The target is an archease domain-containing protein from Candidatus Marsarchaeota group 2.

Target sequence: MCTLIDLTLARLVPRVVEAYIDRNRITLRRAACRGAKDLSSGDGSVRRLRVMPFRYLEDVAIADLAFEAESESLEGLFEDAAMALFEAMANTATLRAAGKRRIVVRADTVEDLLYKFLSEVVYLKDAEALLFKNVDVAITVNGGYTLVGEGEYDVVDPSRQELRMDVKAVTYHMFRVEKRDGSWVCTVVVDV

Starting minibinder sequence: DWEELYRRMRPYFPPDEAAHAERVLELLPERGGDEAAMKRVLRTFALRVSGPNAEKLRRILEAA

Folding the sequences together gives this model.
């Protein structure tokens, strides 16, 4: 009974991620759609804005998917961003808990840490056919950042799973991690 | 051998999927990937192919 998502590219990405994140108990505020707002003009000056009235996501359309996540903790932000990526790949409600997989990444910055972490998820999907249902993240700081994640996964099986987009890569396009009003916020764009 | 398997499968991948698979296969040796890991990548990518080419890929993989 899951509603099929009607893909108008300009409006789909934030609403798709927001809806699926909420069902999986990931915290996103309505302000988490700031990434989508930043991709559109929105100021209301119609004739002057015909040069740049707003940015459709379909300018980078079928090849790109963008999401924004927000959490009170850095580890929670990483878990929320990962969940957005998992839901983009598959309806996680259709995945079984076939096993657990540990992910370890290191980086000098929070942004590179998130980039590497999400890129590892994509790699595991490509190399080992793993689709994650969830992940628990621990981040330690010792001269840099070390992330240890552990997530439950299923193995790709299109006969029983609802597969969505084939995410090909995480990009640095519009990639941000920042702390704002006591919360962590990120924007991520992936190739699909 | 995985290289021969891929040579037989390659005509049945869409070009962008073939390029994507090749990028992953290039990364595997740096990650300690062996012959079995290479074949696993090929099986994984074949799962995404649809239509008549999917059947041809399945037959090639079953014969290997």

Every structure and outcome below comes from computational prediction, not measurement.

Were the binder to carry R31V, how would it fare against the starting design, our first template?

Result: Likely far worse. On the binder's second helix, R31 forms a salt bridge with target E120 and rests against target Y123. Valine has neither the charge nor the reach of arginine, which may be why the variant has no reliable bound pose.

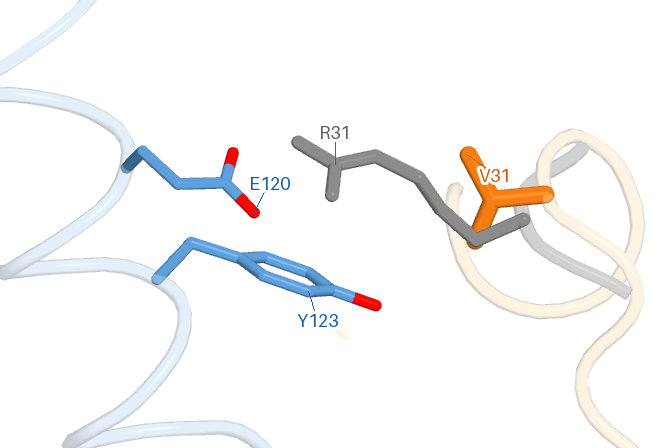
R31V overlaid on the template's pose, with the old side chain in gray, the new one in orange, and target E120 and Y123 in blue. The close-ups each come from a single predicted structure, whose polar contacts are dashed; some don't hold up in repeat predictions, and the text doesn't count them.

Does the F45Q variant bind more tightly or more loosely than the template?

Result: Far more loosely, the prediction says. F45, on the binder's third helix, lies against target D126. With glutamine, the binder cannot be placed with confidence, suggesting that this template depends on the ring's bulk.

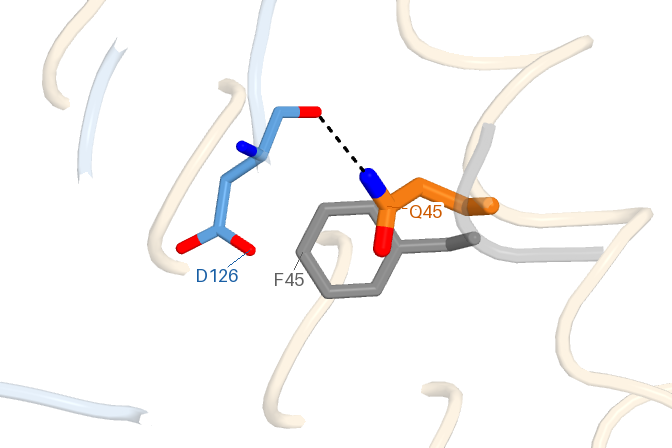
F45Q beside target D126.

True or false: E17S together with R40I would favor binding.

Result: False; the pair is predicted to disfavor it strongly. Binder E17, in helix 2, sits near the like-charged target D166, while binder R40, in helix 3, only grazes target A127 and E128. No convincing complex emerges, and these marginal contacts do not explain why.

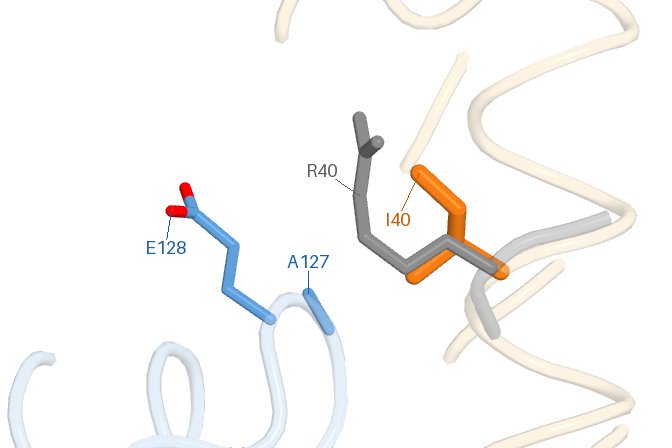
R40I with target A127 and E128.

How would E17L plus T44S affect the bound state?

Result: The modelled bound state is destabilised. Leucine removes the charge opposite target D166, and serine in helix 3 keeps threonine's contact with target A129. Packing against target Y123 passes from binder L27 to L28. Neither substitution can be blamed individually.

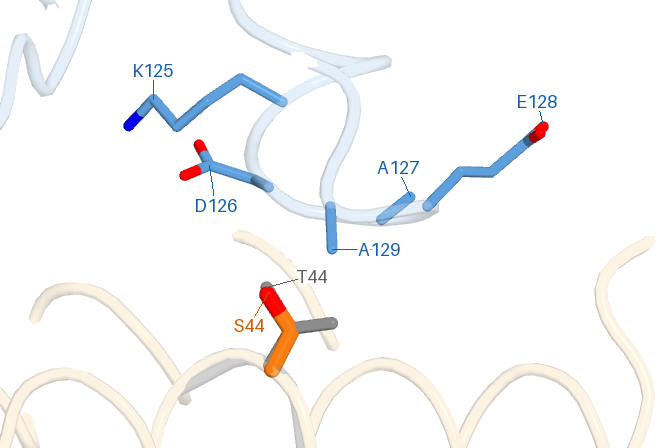
T44S beside the target stretch from K125 to A129.

How would binding shift if the binder took on P14S?

Result: It is predicted to strengthen, and this variant becomes the template. Position 14 lies in a loop, where neither residue keeps contact with the target. However, binder E17 no longer sits close to target D166, so a more flexible loop may be easing that repulsion.

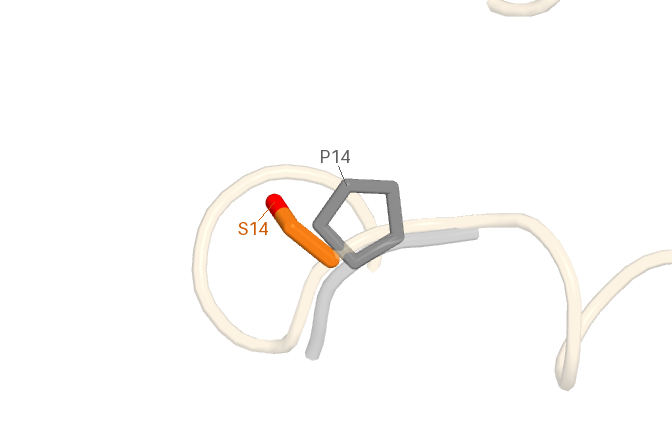
P14S, with no target residue near enough to draw.

Were the binder to carry R31L and R48P, how would it fare against the new template?

Result: Likely far worse, with no dependable pose. The substitutions remove the arginines that pair with target E120 and D166, respectively. Proline may also distort helix 3, but this step cannot separate those costs.

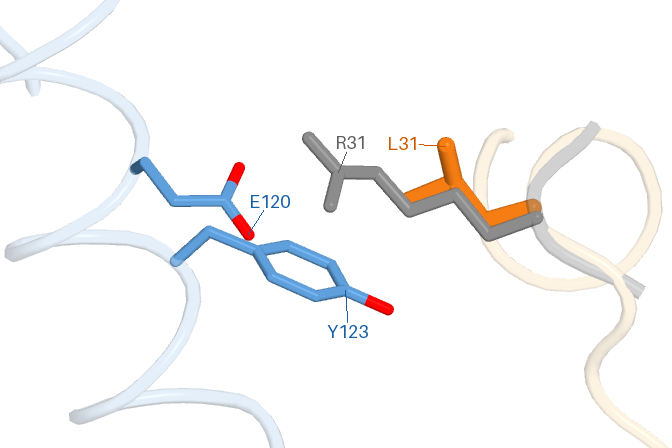
R31L overlaid on the template's pose, with target E120 and Y123.

Does L27E make the binder hold the target more tightly or more loosely?

Result: More loosely, by prediction. In this template, L27 on helix 2 has no lasting target contact, whereas glutamate leans on target Y123. A new contact need not help: holding a charge against an aromatic ring may cost it favorable interactions with water.

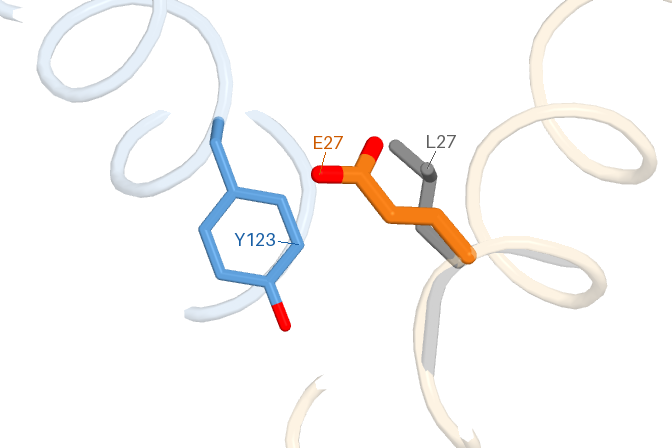
L27E next to target Y123.

True or false: H20R with A54G would favor binding.

Result: False; binding is expected to suffer badly. Binder H20, in helix 2, hydrogen-bonds to target D126 and packs against it and K168. Arginine forms salt bridges with target D126 and D166, but both it and binder R48 now approach the positive target K125, and binder L47 leaves target V156. Crowded positive charge may be responsible, though glycine could also loosen helix 4, away from the interface.

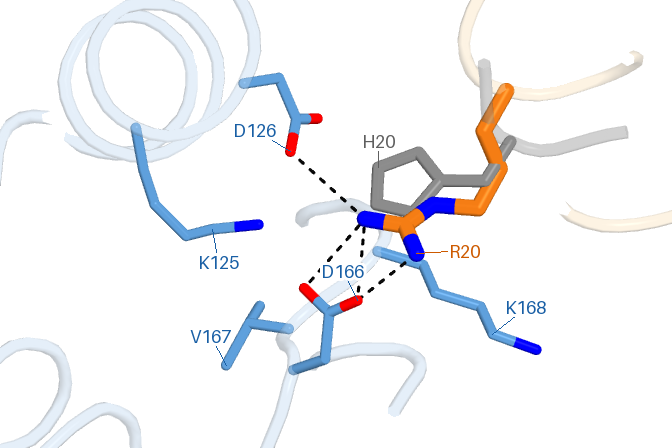
H20R among target K125, D126, D166 and K168.

What would T44I do to the bound state?

Result: It is likely destabilised. Threonine sits against target D126 and A129, while isoleucine meets E128 and A129. Binder R48 gains a salt bridge to target D126 but nears K125, and binder L47 loses target V156. The larger side chain may nudge helix 3 out of its fit.

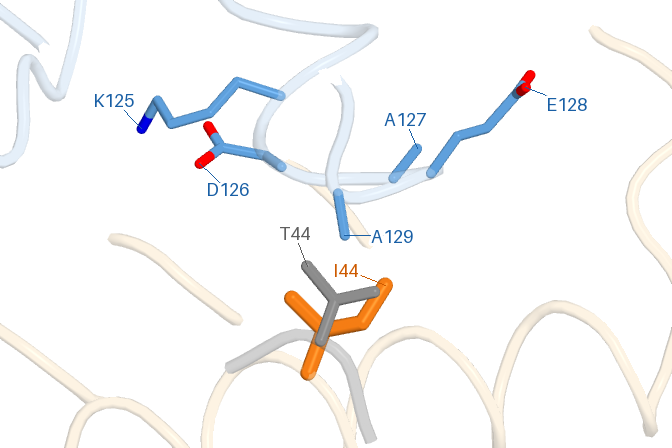
T44I alongside target residues K125 through A129.

How would binding shift with L47E and R48T?

Result: It is expected to weaken sharply, and no trustworthy pose is found. In the template, binder L47 makes a hydrophobic contact with target V156, and binder R48 pairs with target D166. Adding an acid while removing the arginine plausibly suits neither partner.

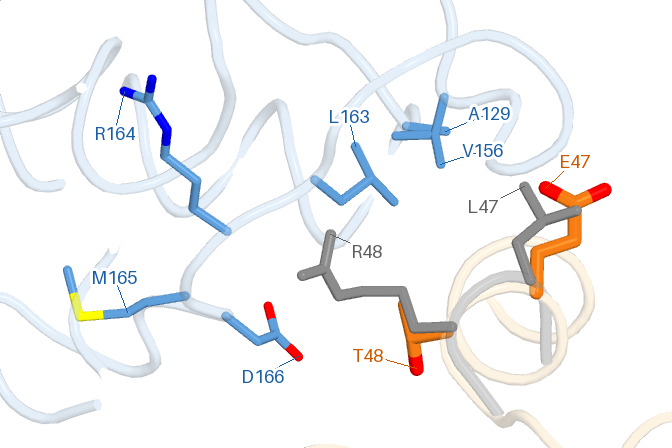
L47E and R48T overlaid on the template's pose, with target residues including V156 and D166.

Were the binder to carry L28A and R48K, how would it fare?

Result: Likely better, and both substitutions join P14S in the template. Position 28, in helix 2, only brushes target Y123 before and after. Lysine keeps the salt bridge to target D166 and adds one to D126, despite the nearby target K125. Binder R40 also settles against target E128, while binder H20 stops packing against D126. Bridging the acids is an appealing explanation, but neither substitution is tested alone.

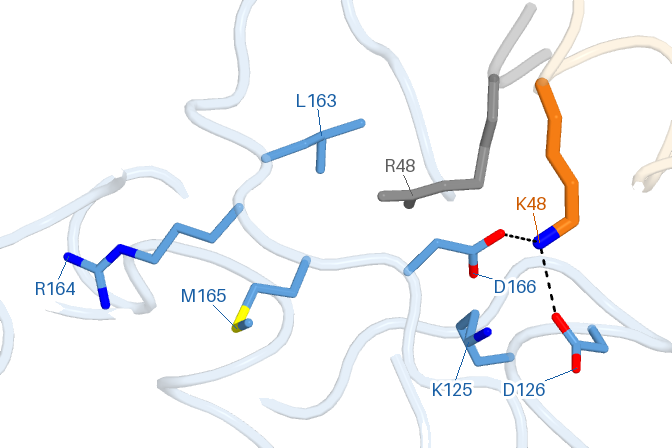
R48K with target residues including K125, D126 and D166.

Does a variant with R31I and R40V bind more tightly or more loosely than this template?

Result: Far more loosely in the prediction, which yields no reliable pose. Gone are the arginine that engages target E120 and Y123 and the one resting on target E128. The outcome echoes R31V, making position 31 the likelier cause.

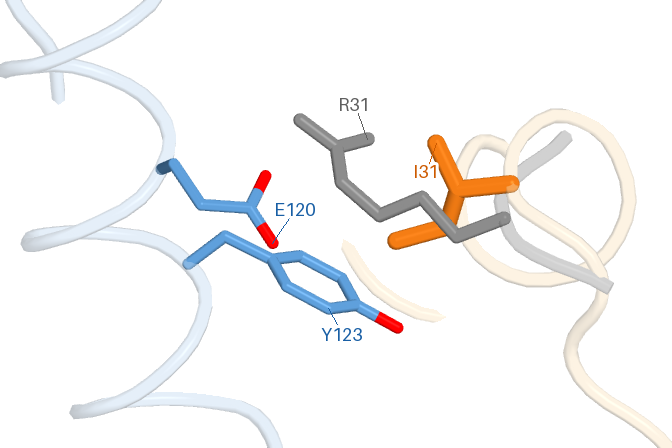
R31I overlaid on the template's pose, near target E120 and Y123.

True or false: on the current template, F45Q would favor binding.

Result: False; predicted binding is about the same. Glutamine trades the ring's packing against target D126 for a hydrogen bond to that residue's backbone. The same substitution is very costly in the starting design, so the changes adopted since seem to make the interface more forgiving.

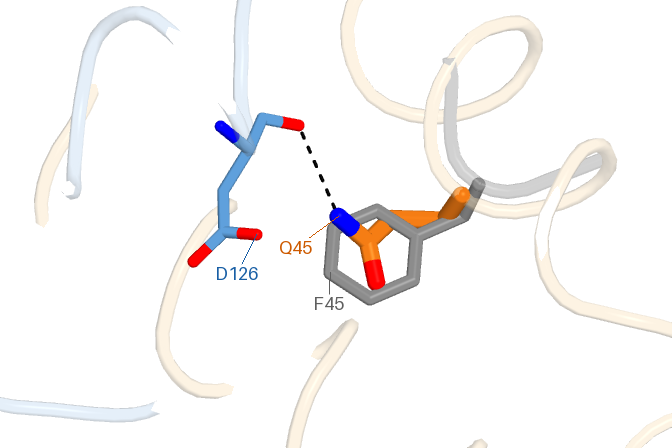
F45Q with target D126.

How would R40G affect the bound state?

Result: The computed bound state is about as stable as before. Contact with target E128 gives way to a faint touch on A127, while binder A28 comes to rest against target Y123. The arginine appears dispensable, and the template stays as it is.

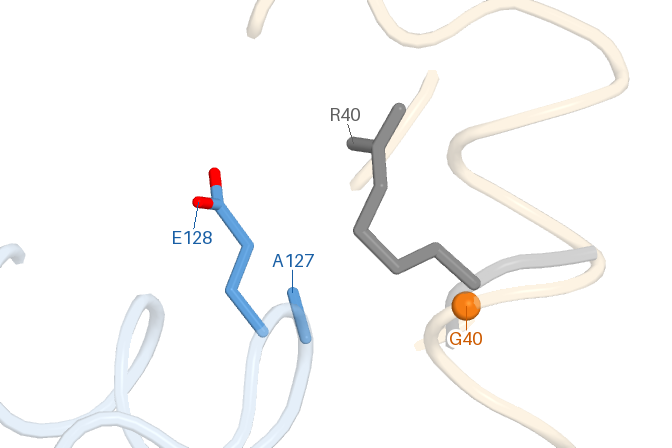
R40G near target A127 and E128.

How would binding shift if the binder took on E30A?

Result: It is not expected to shift. Neither glutamate nor alanine at this helix 2 position makes a persistent contact with the target, which fits the neutral outcome.

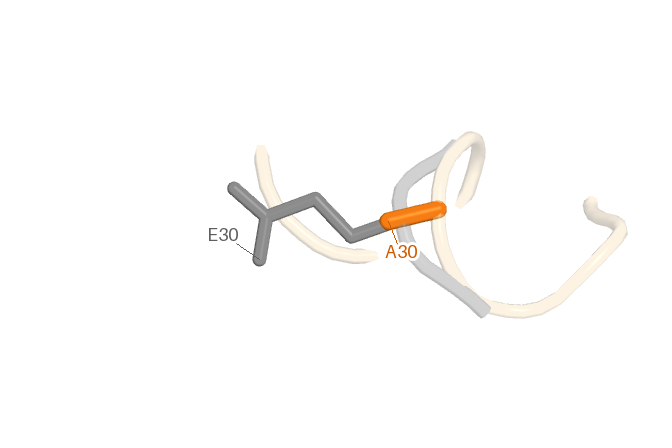
E30A, with no target residue close enough to show.

Were the binder to carry R40A, how would it fare?

Result: Likely on par with the template. Like glycine, alanine gives up target E128 and only skims A127, again suggesting that the arginine's contact contributes little.

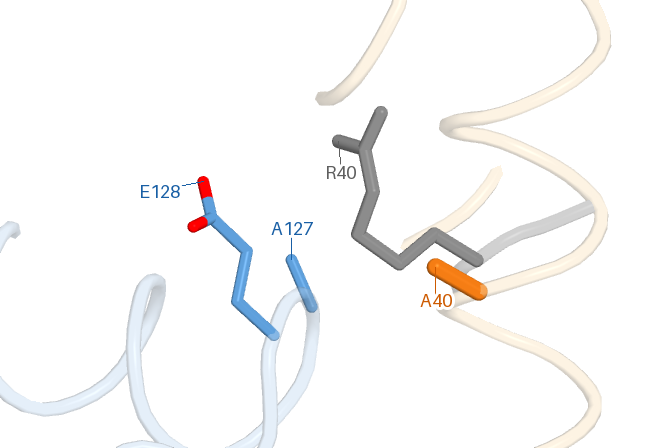
R40A beside target A127 and E128.

Does the K48Y variant bind more tightly or more loosely?

Result: More loosely, as modelled. Tyrosine lies against target K125 and D166 but cannot form lysine's salt bridges with D126 and D166, and binder R40 loses target E128. Packing seems a poor replacement for charge here.

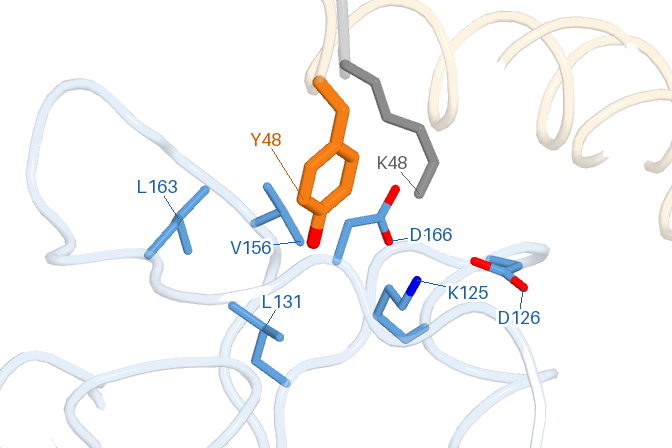
K48Y among target residues including K125, D126 and D166.

True or false: F45H would favor binding.

Result: False; binding is predicted to be essentially unaffected. Histidine keeps a ring against target D126 and hydrogen-bonds to its backbone, and binder H20 regains its packing there. These additions bring no clear advantage, so the template is kept.

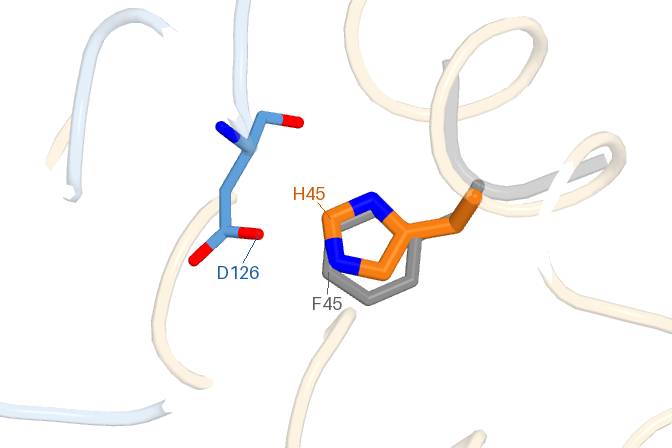
F45H next to target D126.

The best design overall carries P14S, L28A and R48K, and is predicted to bind far better than the starting design.

Final sequence: DWEELYRRMRPYFSPDEAAHAERVLELAPERGGDEAAMKRVLRTFALKVSGPNAEKLRRILEAA

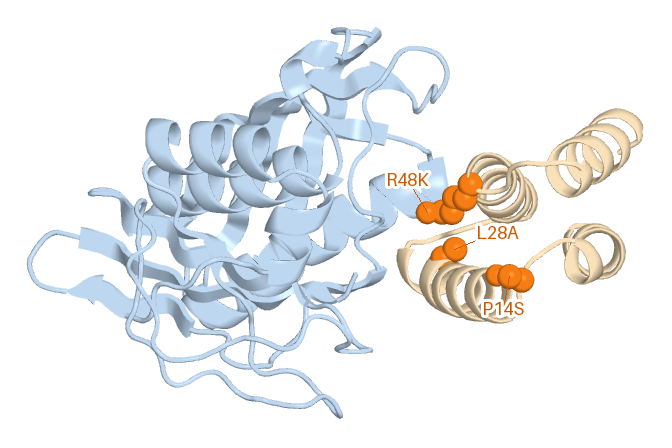
The final complex, with the target in pale blue, the binder in pale orange, and the side chains changed by P14S, L28A and R48K as orange spheres.

So what does this target want? The predictions favor a binder whose second and third helices meet its acidic residues with well-placed positive charges. Binder position 31 wants arginine, reaching target E120 while lying against Y123. Position 48 wants a positive side chain, with lysine spanning target D126 and D166 in the best design.

Around these charges, the predictions favor keeping binder H20 for its hydrogen bond to target D126, the compact T44 against target D126 and A129, and the hydrophobic L47 on target V156, although H20 and L47 are only changed in pairs. Binder V24 and L27 cover target Y123, and binder V41 meets target A127. Away from the interface, serine is preferred to proline at loop position 14.

On the best design, binder position 30 tolerates alanine, 40 tolerates glycine or alanine, and 45 tolerates glutamine or histidine. The predictions argue against removing the charge at 31 or 48, placing glutamate at 27 or isoleucine at 44, and, more tentatively, crowding extra positive charge near target K125.